# Designing a minibinder against a BrnT family toxin

The target is a BrnT family toxin from Pseudomonadota, and the sequence used here may be just one domain of it.

Target sequence: MKIEFDPLKNAINFAKHGVYFTKASKLDWDAIVIYEDRRIDYSEARYIGYAPLNIRLYYVIFTVRHDAYRIISLRKANDRELERYEKTVKTVH

Starting binder, a helical design of 84 residues: MPKKAKKLKELKEKYVKKFKEDPSEKTFEEFYKEMIKIMADESEELSEEQEKEVAAVLKELLKEIGELLPDSFKEVRKEFGVDQ

Modelled complex:
Amino acid sequence: MKIEFDPLKNAINFAKHGVYFTKASKLDWDAIVIYEDRRIDYSEARYIGYAPLNIRLYYVIFTVRHDAYRIISLRKANDRELERYEKTVKTVH
Amino acid sequence: MPKKAKKLKELKEKYVKKFKEDPSEKTFEEFYKEMIKIMADESEELSEEQEKEVAAVLKELLKEIGELLPDSFKEVRKEFGVDQ
Repeated sequence: MKIEFDPLKNAINFAKHGVYFTKASKLDWDAIVIYEDRRIDYSEARYIGYAPLNIRLYYVIFTVRHDAYRIISLRKANDRELERYEKTVKTVH
Repeated sequence: MPKKAKKLKELKEKYVKKFKEDPSEKTFEEFYKEMIKIMADESEELSEEQEKEVAAVLKELLKEIGELLPDSFKEVRKEFGVDQ
């Protein structure tokens, strides 16, 4: 799996959230919970994912390219998002 | 203060002046290239606290430059934190 991104958006995301997009390569993508982002009609599908790294949950917006995830936004999940994630994971397990 | 943060402050001062004089796509391309070069430099090892300092300096830089961008840059202005 490869990570792609626009360098300008990476800099902006770091300024806003303190997180570089390169951290997305370290997420546990096998544990991701995915929702399709239907807020805007995009030219290609965008996904909202919640995936752990160590003991912390991250929120990622991305699209899928041939053999890569193109990262649009990345930040730490808030407490409400973490609670929702844990309930979702418990229901499946 | 990390070198990266100092470079970003210097970049801000330079381009605030340049954008006030010429808020063109050419000025933005020059600004963008210099900013990315600074951000991509990983030669300096930074602590978590120093990374936060760099992020804060960058956030201020983007907002101040964004406020100088004309309506033709409306998507960039939004991304830079203007018109929130």

The site lies near the target's N-terminus. A helical stretch presents the nonpolar P7, L8, A11, I12, F14 and A15 alongside K9, K16 and H17, and the following loop adds G18 and Y20.

All structures and binding effects here come from computation, not experiment. Each round makes one replacement in the baseline, the best design so far. We begin with a binder that cannot be placed reliably on the target.

## Round 1: A55R

A55 is in the binder's third helix, with no dependable contacts to describe. As a variant of the baseline, A55R is predicted to be a stronger binder, and it becomes the new baseline.

The arginine hydrogen-bonds to the backbone of target F14, A15 and K16 and rests against F14, A15 and G18. The end of a helix exposes backbone carbonyls, and a guanidinium group can reach several at once, which probably anchors the binder.

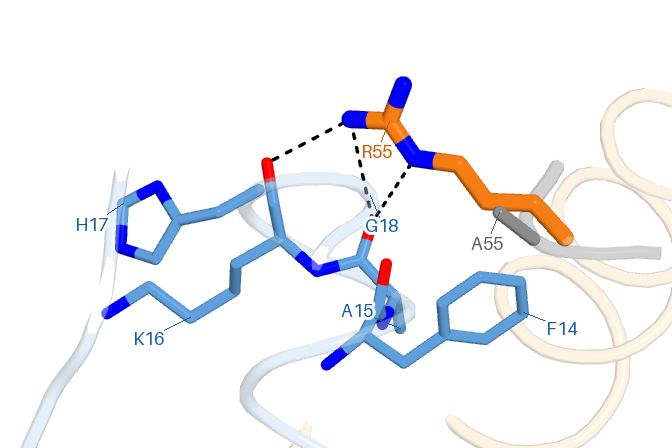
A55R beside target residues F14 to G18, with the old side chain gray, the new one orange and the target's residues blue. These views use one predicted model apiece and draw its polar contacts as dashes; the description keeps to bonds found in a majority of the models.

## Round 2: R55K

R55K puts lysine where the binder's arginine grips the backbone of target F14, A15 and K16. Taken alone, this variant may well bind less tightly than the baseline, according to the prediction, so R55 stays.

The model no longer settles on a binding mode. Lysine keeps the charge, but its amine presumably cannot reproduce arginine's broad, flat array of hydrogen-bond donors.

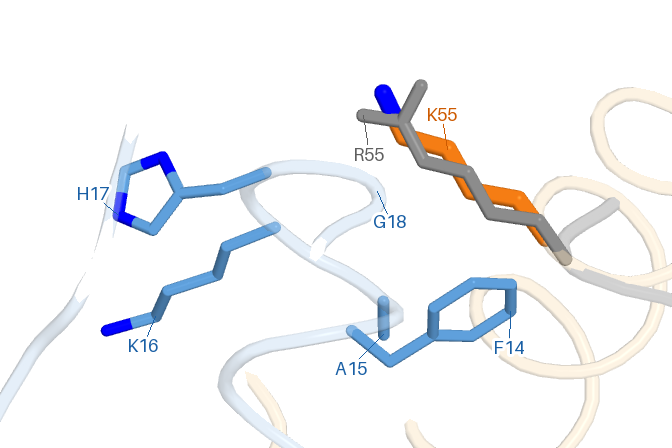
R55K with target F14, A15, K16, H17 and G18.

## Round 3: E79V

E79, in the binder's fourth helix, forms a salt bridge with target K9 and lies against K9 and I12. With E79V, predicted affinity decreases, and the baseline keeps its glutamate.

The variant's placement is uncertain. Valine might suit I12, but it cannot pair with K9, and that is the likely cost.

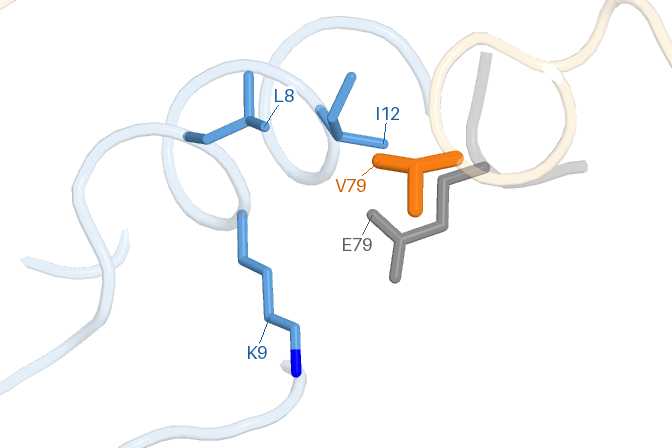
E79V near target L8, K9 and I12.

## Round 4: K4I

K4, in the binder's first helix, only grazes target Y20. Following K4I, the modelled complex shows impaired binding, and the replacement is dropped.

No reliable arrangement emerges. So faint an original contact does not explain the loss.

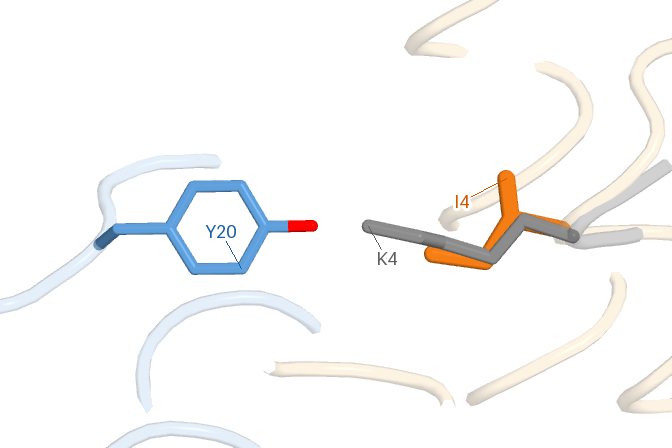
K4I and target Y20.

## Round 5: M39Y

M39, in the binder's second helix, nestles against the rings of target F14 and Y20. The prediction is that M39Y leaves the binder holding the target far less tightly, so M39 remains.

The complex becomes ill defined. Flexible methionine can mould itself around aromatic rings, whereas a rigid, bulkier tyrosine may not fit the same space.

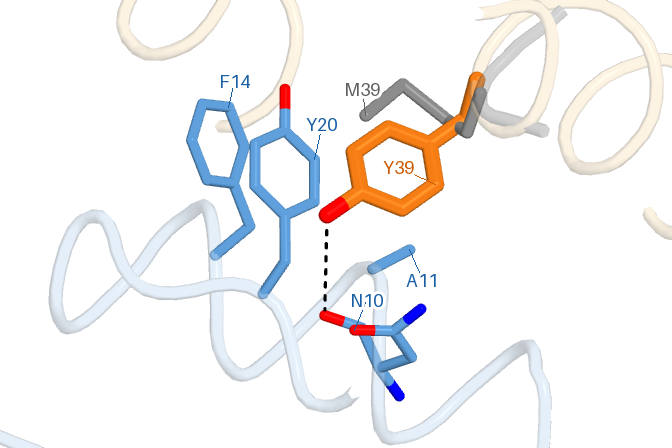
M39Y among target N10, A11, F14 and Y20.

## Round 6: R55Y

R55Y places an aromatic ring where the binder's arginine bonds to the end of the target helix. This mutant is classed as strongly affinity-reducing in the prediction and is set aside.

It has no trustworthy position on the target. Tyrosine offers surface for packing, but its hydroxyl seems a poor substitute for a charged group that bridges neighbouring carbonyls.

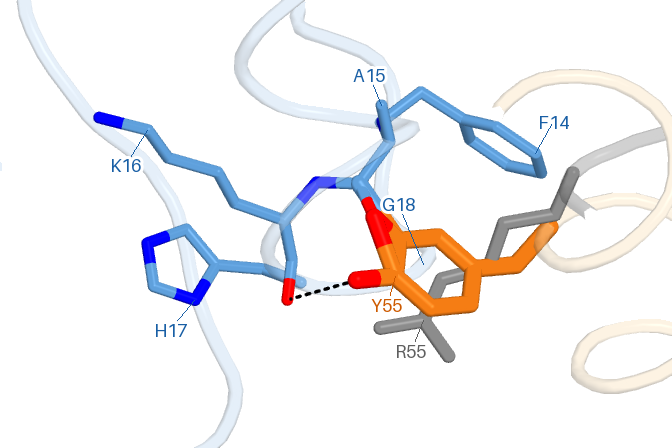
R55Y alongside target residues F14 to G18.

## Round 7: F80L

F80, in the binder's fourth helix, covers target L8 and I12. As a variant of the baseline, F80L is a weaker predicted binder, and phenylalanine is retained.

The docking becomes uncertain. Leucine is also hydrophobic, so the ring's size and shape probably matter for spanning these target side chains.

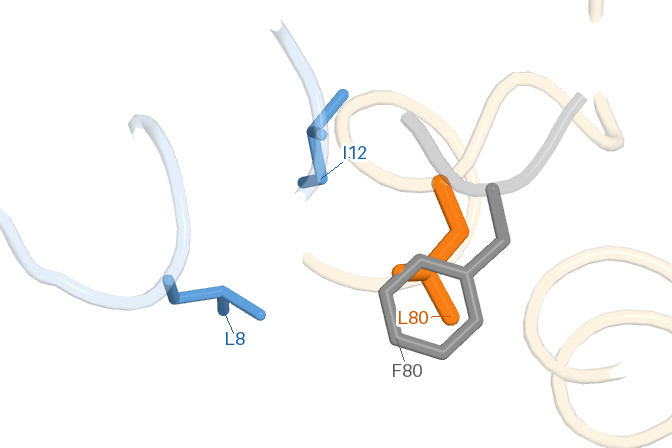
F80L facing target L8 and I12.

## Round 8: L62K

L62, in the binder's third helix, makes a nonpolar contact with target I12. On its own, L62K is expected to bind much less tightly than the baseline, which keeps L62.

The model cannot place this variant with confidence. A likely reason is that lysine brings a charge onto a hydrophobic patch, where shedding water is costly.

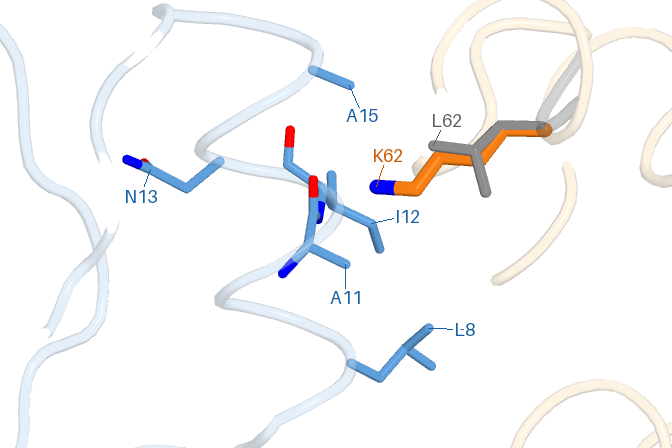
L62K, laid onto the earlier design's pose, with target L8, A11, I12, N13 and A15.

## Round 9: R55E

R55E reverses the charge of the binder residue that bonds to the backbone of target F14, A15 and K16. Predicted affinity falls sharply, and the baseline is unchanged.

No settled binding mode remains. Glutamate cannot donate hydrogen bonds to carbonyls, and the partial negative charge at a helix's C-terminal end probably repels it.

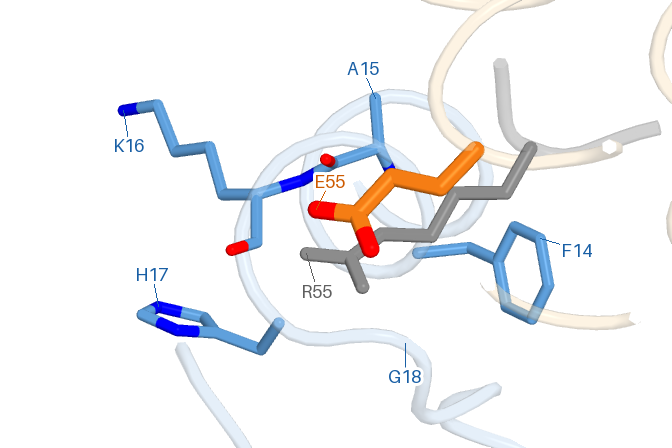
R55E next to target residues F14 to G18.

## Round 10: E51L

E51, in the binder's third helix, just brushes target F14. Following E51L, the computed complex shows essentially unchanged binding, so the baseline keeps E51.

Leucine also makes only glancing contact with F14, while binder V54 now rests against that ring. Extra hydrophobicity at this edge apparently adds little.

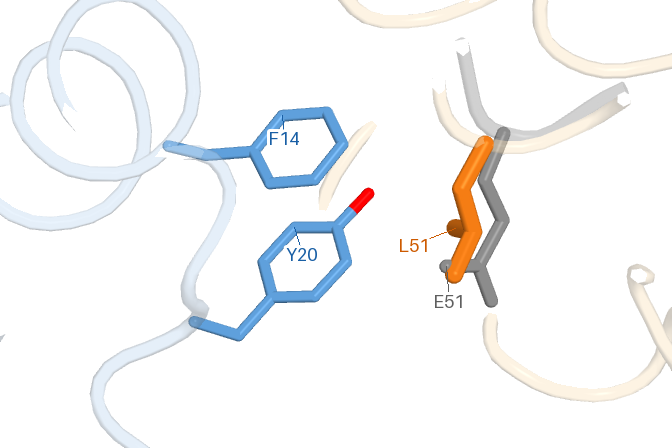
E51L near target F14 and Y20.

## Round 11: R55H

R55H substitutes histidine for the binder arginine that meets target F14, A15, K16 and G18. In the model, it leaves the binder attached less tightly, and it is not kept.

The placement is again unreliable. Histidine can donate hydrogen bonds, but it is shorter and mostly uncharged, and it probably cannot engage the same stretch of backbone.

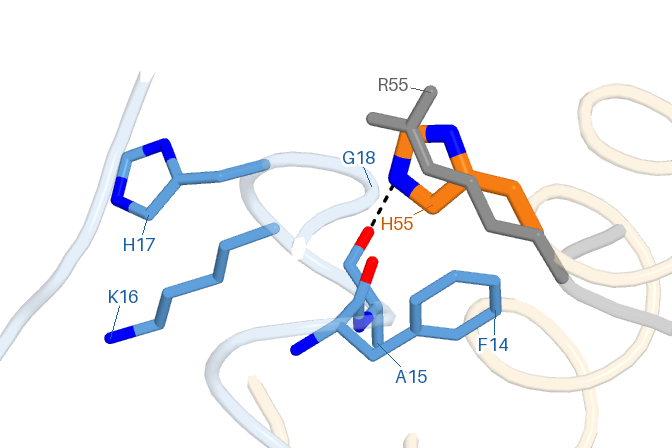
R55H with target residues F14 to G18.

## Round 12: E79Y

E79Y replaces the binder glutamate that pairs with target K9 and touches I12. The predicted classification is affinity-reducing, so E79 stays.

The complex is poorly defined, as it is with valine. A small and a large uncharged residue both lose ground, which points to the salt bridge as the useful feature.

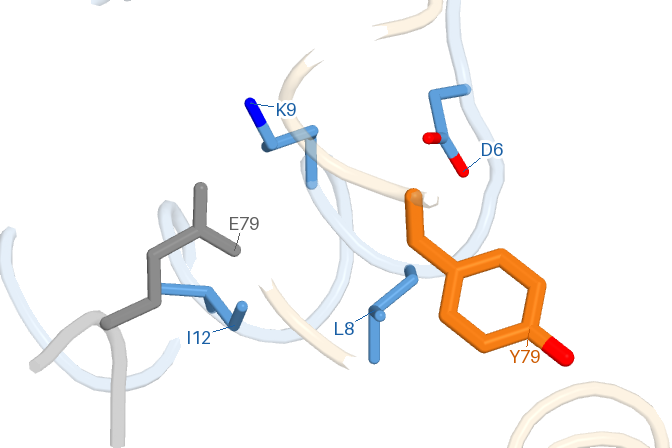
E79Y, laid onto the earlier design's pose, with target D6, L8, K9 and I12.

## Round 13: A40E

A40, in the binder's second helix, has no consistent contact with the target. The A40E variant is predicted to be a stronger binder, and the baseline becomes A55R+A40E.

The glutamate only skims target P7 and gains no salt bridge. The contacts leave this improvement largely unexplained.

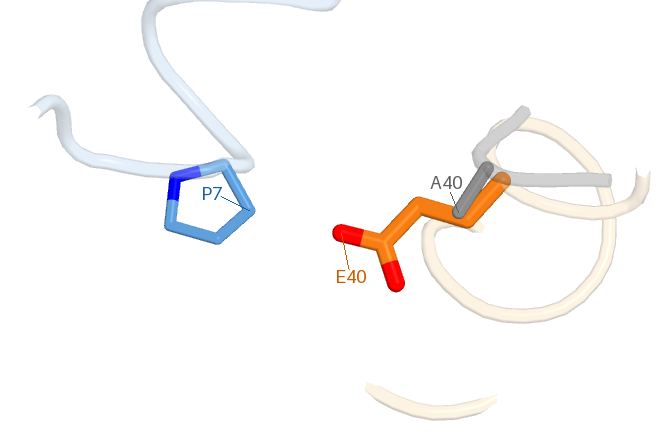
A40E beside target P7.

## Round 14: I36M

I36, in the binder's second helix, sits against target P7. Taken alone, I36M may well bind less tightly than the baseline in the model, and it is not adopted.

Methionine still meets P7, but binder F80 loses its contact with target L8. The longer side chain may hold the surfaces slightly apart, disturbing packing elsewhere.

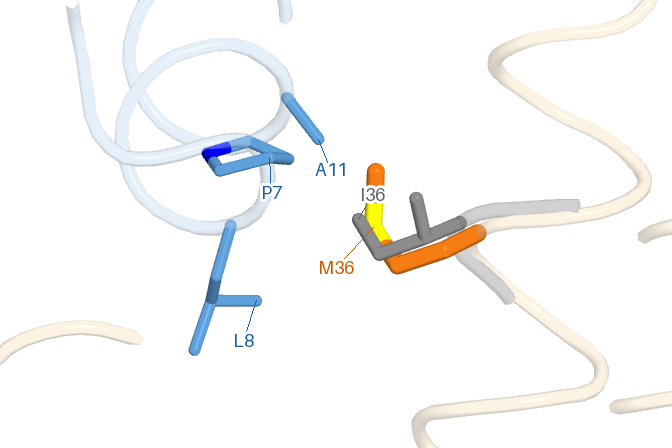
I36M near target P7, L8 and A11.

## Round 15: R55K

R55K is now tried in the baseline carrying A40E, where R55 still bonds to the backbone of target F14, A15 and K16. Affinity is predicted to drop steeply, and arginine is retained.

Once more the binder has no dependable position. Even this improved design seems to rely on the guanidinium group, since positive charge alone does not suffice.

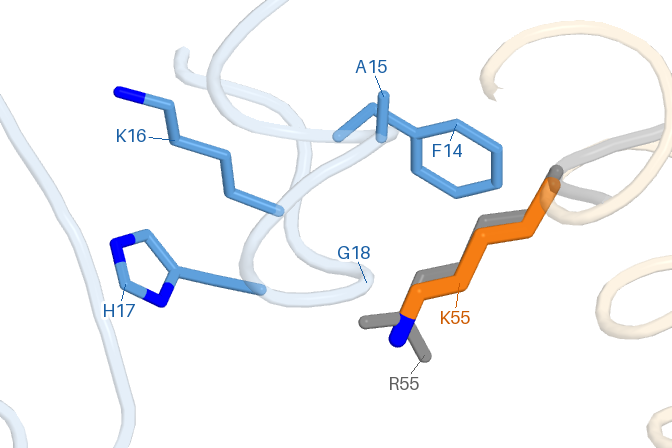
R55K shown against target residues F14 to G18.

## Round 16: I36T

I36T puts a smaller, more polar residue where the binder's isoleucine touches target P7. Following this replacement, the modelled complex shows improved binding, and the baseline becomes A55R+A40E+I36T.

Threonine contacts both P7 and L8. Binder Y32 gains a hydrogen bond to target D6, M35 meets A11 and E40 settles against P7, although E79 loses touch with I12. Together with the methionine result, this suggests that a compact residue lets the second helix seat more closely.

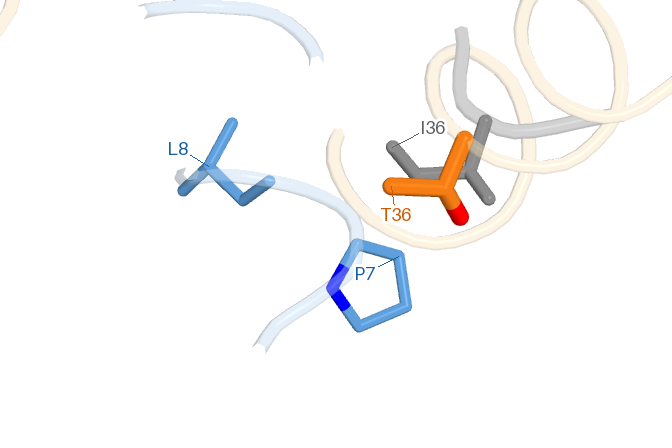
I36T with target P7 and L8.

## Round 17: L58M

L58, in the binder's third helix, lies over target A11 and A15. By prediction, L58M leaves the binder holding on far less tightly, so leucine stays.

Methionine touches the same alanines, but the surroundings shift. Binder M35 gains target L8 and V54 gains F14, while T36 loses L8 and E40 loses P7. Leucine's branched shape may seat better on this shallow surface, though the exchanges do not clearly account for so large a loss.

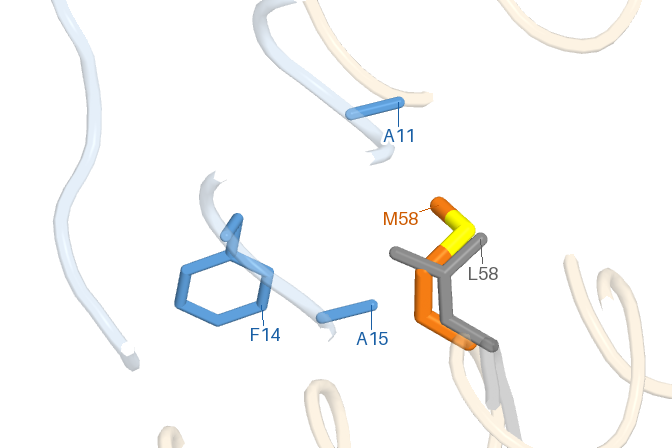
L58M over target A11, F14 and A15.

## Round 18: Y32K

Y32, in the binder's second helix, hydrogen-bonds to target D6 and leans on L8. Y32K is classed as affinity-enhancing in the prediction and joins the baseline.

Lysine keeps the L8 contact but gives up the hydrogen bond, and binder E79 regains target I12. A positive charge near D6 could help, but no salt bridge appears, so the reason remains uncertain.

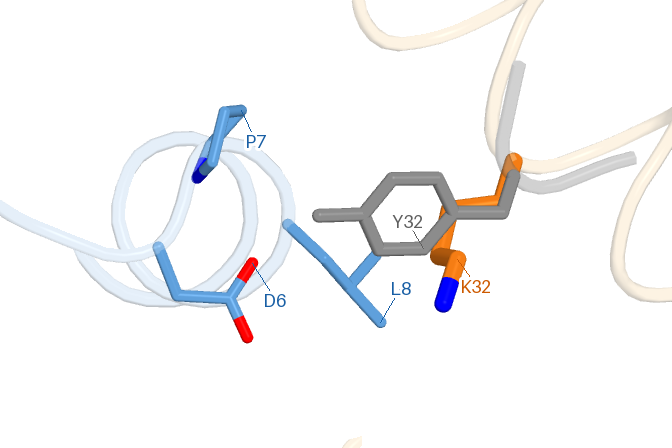
Y32K near target D6, P7 and L8.

## Round 19: K52E

K52, in the binder's third helix, makes no lasting contact with the target. As a variant of the baseline, K52E is predicted to be about equally effective, and it is not carried forward.

Glutamate also stays clear of the target, which probably explains why reversing the charge matters so little.

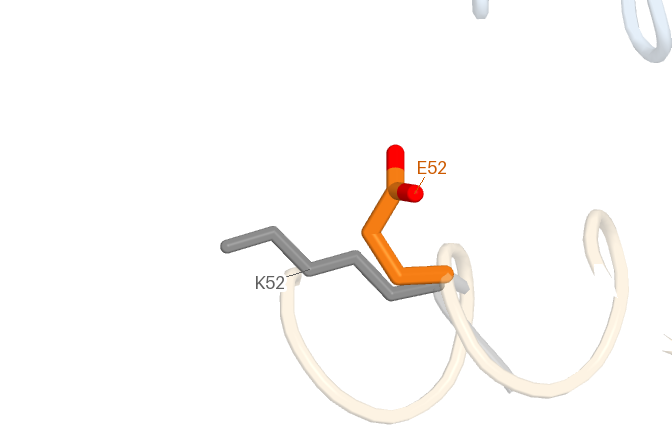
K52E, with no target residue close enough to be drawn.

## The resulting design

The best design is Y32K+I36T+A40E+A55R. It is predicted to bind far better than the start, with a confidently modelled interface.

Final sequence: MPKKAKKLKELKEKYVKKFKEDPSEKTFEEFKKEMTKIMEDESEELSEEQEKEVRAVLKELLKEIGELLPDSFKEVRKEFGVDQ

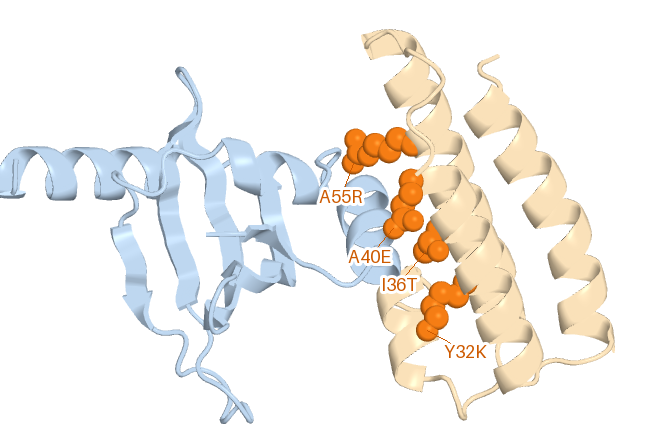
The whole final complex, with the target pale blue, the binder pale orange and side chains that differ from the start as orange spheres.

## What this target wants from a binder

Above all, the predictions favor arginine at binder position 55, bonding to the backbone of target F14, A15 and K16. Alanine, lysine, histidine, tyrosine and glutamate all fare worse there.

They also favor well-fitted nonpolar side chains along the target helix: binder L58 over A11 and A15, L62 against I12, F80 across L8 and I12, and flexible M39 against F14 and Y20. Binder E79 supplies an acidic partner for target K9.

In the second helix, the preferred residues are compact T36 at target P7, K32 at L8, and E40, whose role is unclear. The final model also has binder M35 on target A11, K59 on A15 and E51 hydrogen-bonded to Y20. Positions 35 and 59 are untested, and the replacements tried at 51 and 52 make little difference.

The predictions argue against a lysine at 62, a tyrosine at 39, a longer side chain at 36, loss of the acid at 79 and an isoleucine at 4. Even conservative swaps such as L58M and F80L reduce predicted binding, so shape appears to matter here as much as hydrophobicity.